# Designing a minibinder for ABC-three component system middle component 6

The target is ABC-three component system middle component 6, from Vibrio.

Target sequence: MIISNYQSQKLSLIVIGANILNIIKNNKNICPLTVFNLYRENFDEITFTYFSYGLDWLFICGAIDIDEFGNIKNAVS

Starting binder: SREIIKELRKLRRGLSDESREKLRKVVKEVVEKIEEGEEIDEEEIKELAEEVNDALDEVLSLLEKRGLGFFARIFANL

A model of the two together, with the target as the first chain:
Amino acid sequence: MIISNYQSQKLSLIVIGANILNIIKNNKNICPLTVFNLYRENFDEITFTYFSYGLDWLFICGAIDIDEFGNIKNAVS
Amino acid sequence: SREIIKELRKLRRGLSDESREKLRKVVKEVVEKIEEGEEIDEEEIKELAEEVNDALDEVLSLLEKRGLGFFARIFANL
């Protein structure tokens, strides 16, 4: 069985996105740095770069939004 | 940081409606699990990844065209 880094990256993005959604489920308008710190406290160690990709895809698909102050909010309805 | 947010919103508009709907379906399934207090096992993760394989390719393509993650750039300016 051959596992490519590209396949592993896509699986990781889904897991990272799910963990972020779990963190923000009870929070409104939360600073991305606070989300990152909570992520590291509650889940496996992650680099800031990979964490930020999780935020990127959630925003691109509309699951989160960002306000004028740079805080994120849940946009899943 | 306003310029970075504008770029991110531009990328958001560049995603096809088909890909957006696929990703939002996955998000809804994840949120449902969270609300029920359930974990998503490895087999479910693989199934979700297969559903959105082409949509994630499109997202990664959009990000690669514009460089690294936009939230990382927002952090660098805070």
């Amino acid at each position: 069985m051959i596992i490519s880094n590209y396949q592993s990256q896509k699986l990781s993005l889904i897991v990272i996105g799910a963990n972020i959604l779990n963190i923000i489920k009870n929070n409104k308008n939360i600073c991305p740095l606070t989300v990152f710190n909570l992520y590291r406290e509650n889940f496996d160690e992650i680099t800031f770069t990979y964490f930020s990709y999780g935020l990127d895809w959630l925003f691109i698909c509309g699951a989160i939004d960002i306000d004028e102050f740079g805080n994120i909010k849940n946009a899943v309805s | 940081s306003r310029e970075i947010i504008k770029e991110l919103r531009k990328l958001r508009r560049g995603l096809s409606d088909e890909s957006r709907e696929k990703l939002r379906k996955v998000v809804k399934e994840v949120v449902e699990k969270i609300e029920e207090g359930e974990e998503i096992d490895e087999e479910e993760i693989k199934e979700l990844a297969e559903e959105v394989n082409d949509a994630l390719d499109e997202v990664l393509s959009l990000l690669e065209k514009r460089g690294l993650g936009f939230f990382a750039r927002i952090f660098a300016n805070l």

All structures and binding effects here are model predictions, not experimental findings.

## I to S at position 34, F to Y at position 71, A to M at position 72

This candidate is a far poorer predicted binder than the starting design, which stays. In the binder's second helix, I34 lies against target L21, N22 and K25, whereas serine only hydrogen-bonds to N22. In the fourth helix, tyrosine at 71 gives up phenylalanine's contacts with target P32, F59, I64 and I72, while methionine at 72 still meets target F48. Reduced nonpolar contact may be the cost, but the mutations cannot be separated.

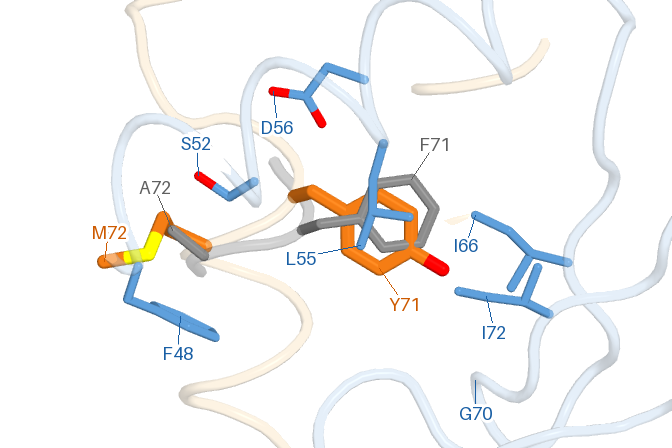
F to Y at position 71 and A to M at position 72 near target F48, L55, D56 and I66, with old side chains gray, new ones orange and target residues blue. In every panel, a dashed line is a polar contact in that particular model; the text counts only contacts that most of the models share.

## R to M at position 12, F to W at position 75

The pair is expected to reduce affinity and is dropped. Methionine keeps the first helix against target F59 and I60, but lacks the charge for R12's salt bridge to target D65. Binder R9 also loses its hydrogen bond to the target I66 backbone. The larger ring at 75 trades target P32 for F36.

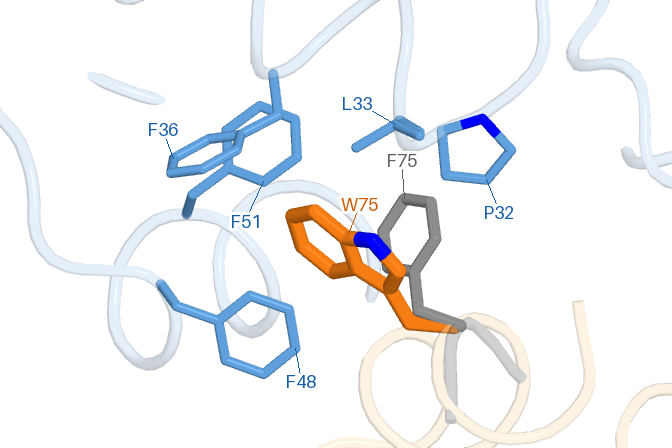
F to W at position 75, with target P32, L33, F36 and F48.

## V to E at position 31, F to P at position 71

Predicted to bind more tightly, this candidate becomes the best design so far. Glutamate gives up valine's contact with target V76 and only grazes target L21. Proline abandons F71's broad nonpolar contacts and, lacking a backbone NH, its hydrogen bond to target D56. Binder L60 newly reaches target Y53, but the contacts do not explain the gain.

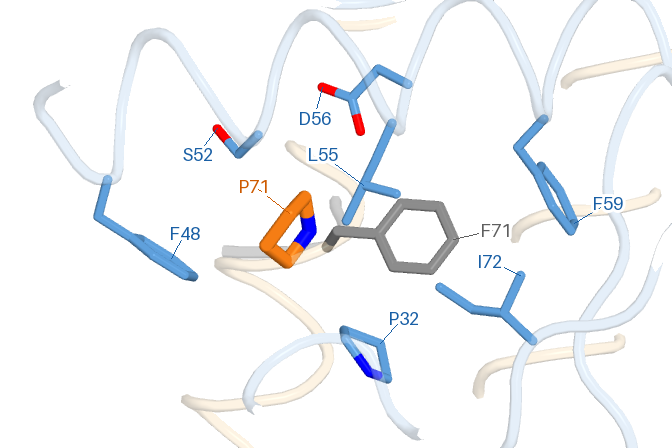
F to P at position 71, with target P32, L55, D56, F59 and I72.

## I to R at position 5, E to L at position 35

Predicted binding is essentially unchanged, so neither mutation is kept. Near the binder's N-terminus, arginine replaces nonpolar contact with target I66 by a hydrogen bond to its backbone, and also touches target D67. Leucine loses E35's salt bridge to target K25, suggesting that this bridge is dispensable or compensated.

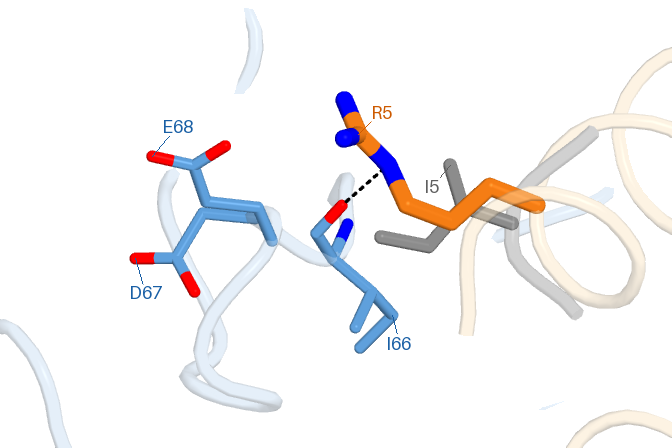
I to R at position 5, with target I66, D67 and E68.

## K to F at position 46, A to I at position 49

The result is a large predicted loss, and both mutations are discarded. In the third helix, phenylalanine meets target I3 where lysine met target L11, and isoleucine adds target K10 to alanine's contact with that same leucine. Binder R9 and R24 lose hydrogen bonds to the target backbone, so the added bulk may disturb the overall fit.

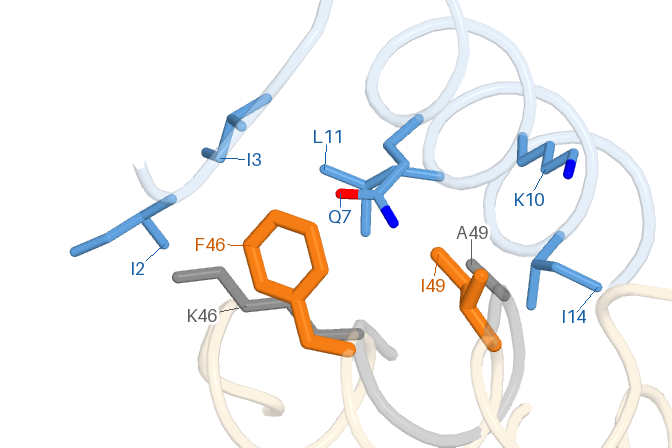
A to I at position 49 and K to F at position 46, with target I3, K10 and L11.

## L to I at position 11, R to Y at position 24

This candidate scores far below the best design so far in predicted binding. Binder position 11 still touches target I60. Arginine at 24 lies along target C61 and G62, hydrogen-bonding to the G62 backbone, while tyrosine sits against target A63 and V76 instead. A flexible hydrogen-bond donor may suit this loop better than a ring.

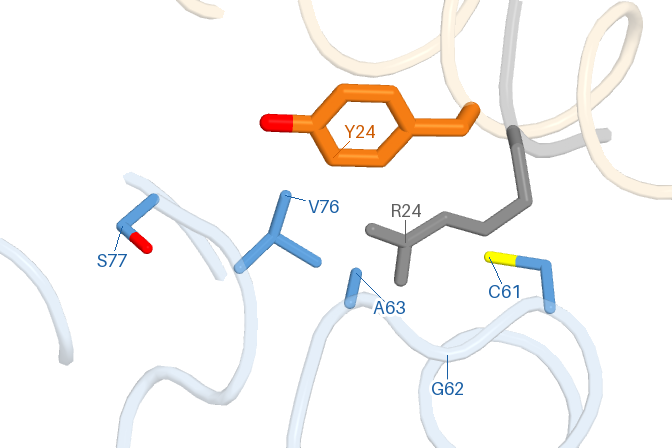
R to Y at position 24, with target C61, G62, A63 and V76.

## R to N at position 9, R to V at position 12, N to F at position 53

These mutations are expected to reduce affinity sharply and are set aside. Both arginines form salt bridges with target D65 and hydrogen bonds to the nearby backbone. The shorter asparagine makes no lasting contact, and valine keeps only target I60. Phenylalanine at 53 rests on target K10, hydrogen-bonding through its own backbone. Dismantling the polar network around D65 is a plausible cause.

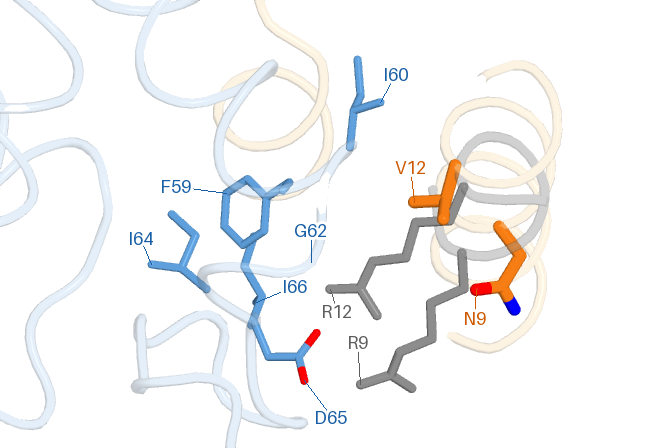
R to V at position 12 and R to N at position 9, with target F59, I60, D65 and I66.

## L to M at position 8, R to Y at position 24, N to M at position 53

The candidate is predicted to bind much more weakly and goes no further. Methionine at 8 preserves leucine's contact with target F59. Tyrosine again forfeits R24's hydrogen bond, merely brushing target A63 and residues near the C-terminus. At 53, methionine replaces a hydrogen bond to target K10 with simple packing. Either polar loss could matter.

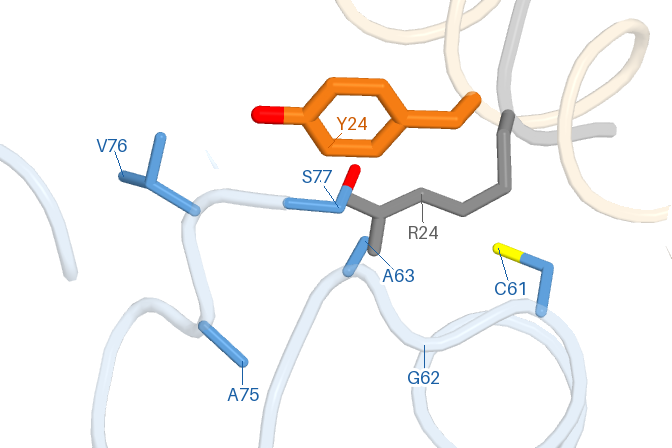
R to Y at position 24, with target G62, A63, A75, V76 and S77.

## R to Y at position 9, R to Y at position 20, G to Y at position 69

Predicted affinity holds level, and the best design so far stands. Tyrosine at 9 hydrogen-bonds to target D65 and the I66 backbone while resting on target F59. With R12 present, position 9 apparently can do without a charge. The ring at 20 makes fuller contact with target C61, and loop position 69 still has no stable partner.

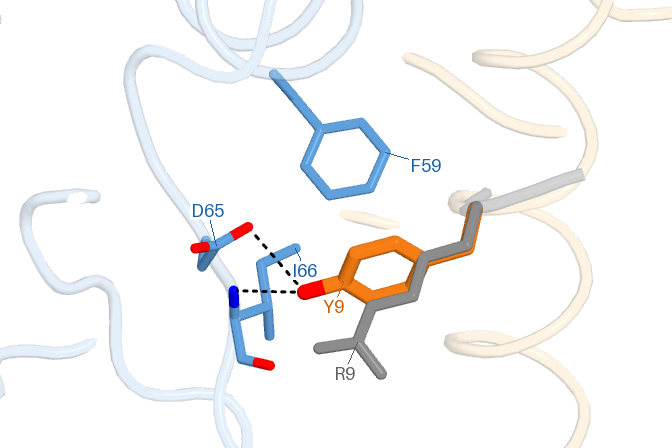
R to Y at position 9, with target F59, D65 and I66.

## L to M at position 8, E to D at position 31

There is no clear predicted gain or loss, so nothing carries forward. Methionine again meets target F59, while aspartate adds a salt bridge to target K25 and a contact with V76. Methionine seems tolerated at 8, which points toward positions 24 and 53 in the earlier candidate containing it.

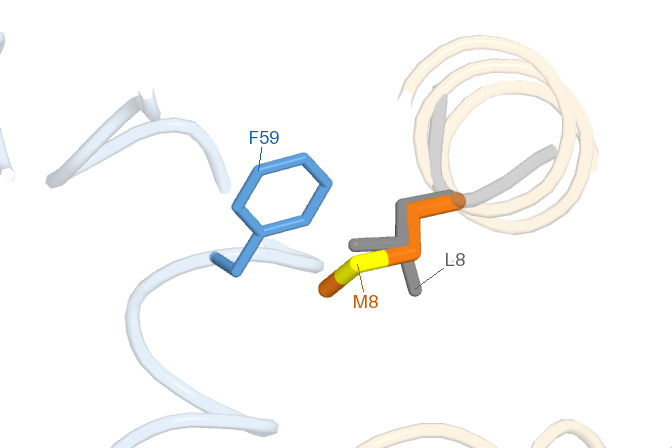
L to M at position 8, with target F59.

## R to E at position 12, R to K at position 20

This poorer predicted binder is passed over. Glutamate retains target I60 but loses R12's contact with F59, its hydrogen bonds to the target backbone and its salt bridge to D65, which may now repel it. Lysine at 20, like arginine, only skims the target.

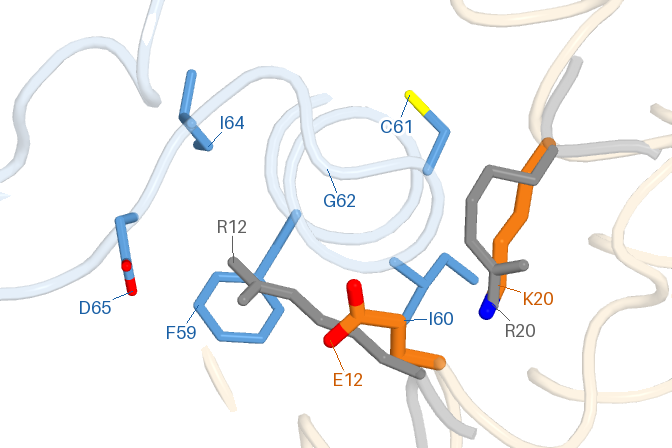
R to E at position 12 and R to K at position 20, with target F59, I60, C61 and D65.

## L to A at position 11, K to R at position 46, I to L at position 74

Together these are expected to enhance affinity, giving a new best design so far. Alanine still touches target I60, and arginine keeps lysine's contact with target L11. Leucine at 74 lightly touches target F48 and T49, where isoleucine had no lasting contact. Neighboring binder R73 gains a salt bridge to target D56. That may help, though no single mutation can be credited.

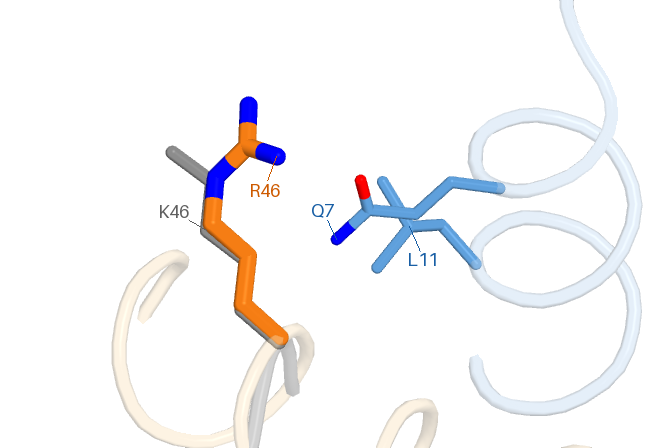
K to R at position 46, with target Q7 and L11.

## L to Y at position 48, L to P at position 63, F to A at position 70

A large predicted loss rules this candidate out. Tyrosine keeps the contact with target I14, but proline loses L63's contacts with target Y53, D56 and I60, and may distort the third helix. Alanine loses F70's hold on target T49 and Y53. The binder shifts position, as might follow from removing two anchors.

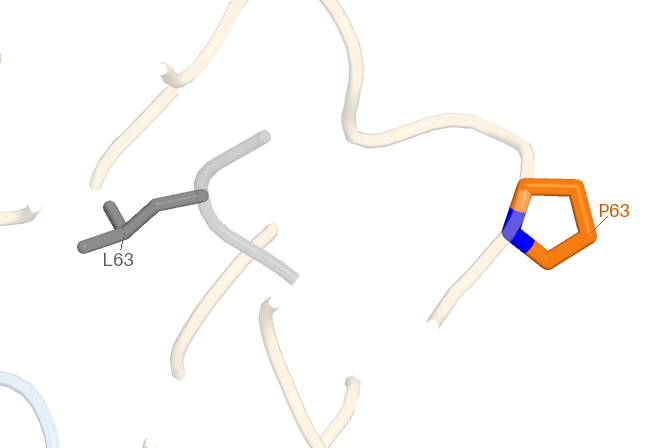
L to P at position 63, with the old binder overlaid on the new pose and no target residue close enough to draw.

## I to L at position 34, I to T at position 45, L to M at position 63

Predicted binding stays about even, and the mutations are not retained. Leucine keeps target L21 and N22, while threonine keeps target L11 and swaps V15 for I14. Methionine preserves all of L63's partners, suggesting that another sizeable nonpolar side chain can serve there.

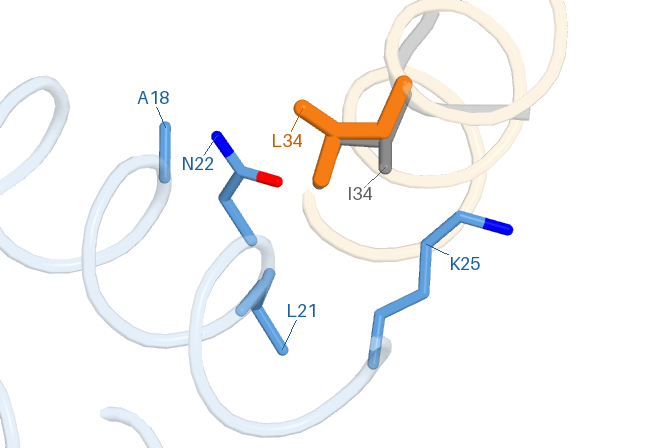
I to L at position 34, with target A18, L21, N22 and K25.

## L to G at position 63, F to I at position 70

This candidate is predicted to bind more weakly and is dropped. Glycine has no side chain to replace L63, and isoleucine does not reproduce F70's contacts with target T49 and Y53. The binder shifts again, and its R73 loses the salt bridge to target D56. Covering target Y53 appears to help seat the binder.

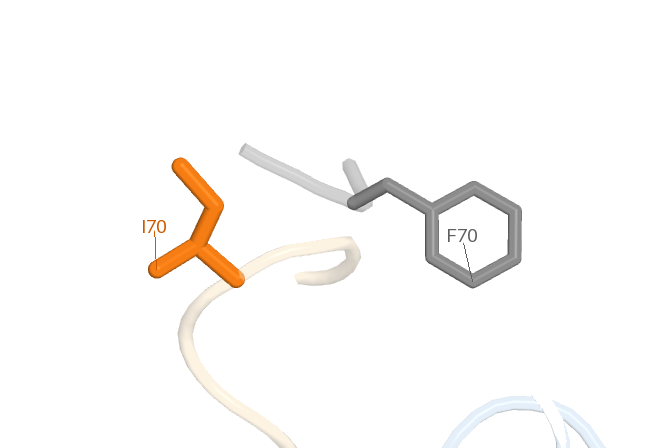
F to I at position 70, with the old binder overlaid on the new pose and no target residue close enough to draw.

## L to I at position 8, A to K at position 49

The outcome is a predicted loss, so neither mutation stays. Isoleucine maintains contact with target F59. Lysine touches target L11 and hydrogen-bonds to its backbone, but loses alanine's contact with target K10. Both larger replacements at 49 accompany losses, hinting at limited room, though neither is tested alone.

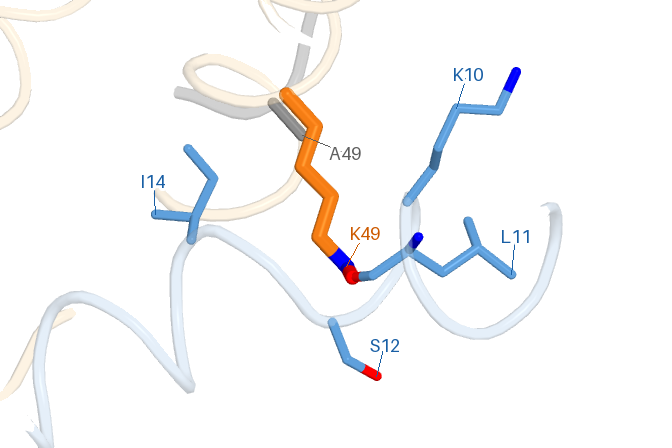
A to K at position 49, with target K10, L11 and I14.

## The final design

The best design overall is a better predicted binder than the start, with a confidently modelled interface. It carries L to A at position 11, V to E at position 31, K to R at position 46, F to P at position 71 and I to L at position 74.

Final binder: SREIIKELRKARRGLSDESREKLRKVVKEVEEKIEEGEEIDEEEIRELAEEVNDALDEVLSLLEKRGLGFPARLFANL

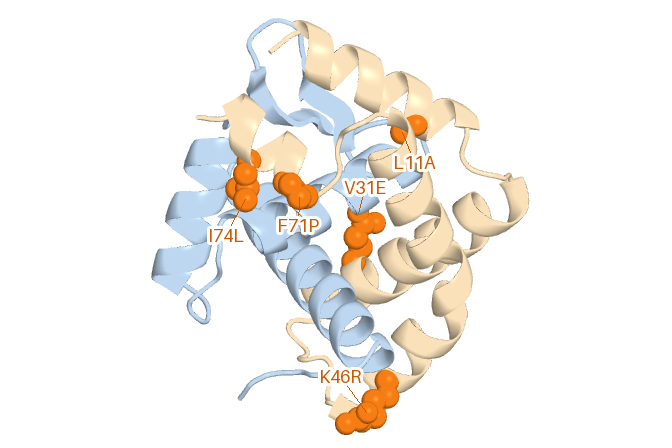
The final complex, with the target pale blue, the binder pale orange and side chains that differ from the start as orange spheres.

## What this target wants

Every candidate combines mutations, so these preferences are inferences. The predictions favor arginine at binder position 12, covering target F59 and I60 while pairing with D65, beside a long hydrogen-bond donor at 9. They also favor leucine or methionine at binder position 63 and phenylalanine at 70, both against target Y53, with binder R73 reaching target D56.

Nonpolar binder residues carry much of the remaining interface: L23, V27 and V59 around target W57, L48 and L56 on target I14, and isoleucine or leucine at 34 on target L21. Binder N53 and D57 provide polar partners for target K10.

The predictions argue against replacing binder R12, putting tyrosine at 24, enlarging A49, making 53 nonpolar, or stripping down 63 and 70 together. More contact is not automatically favored: the final design gives up F71's extensive packing entirely.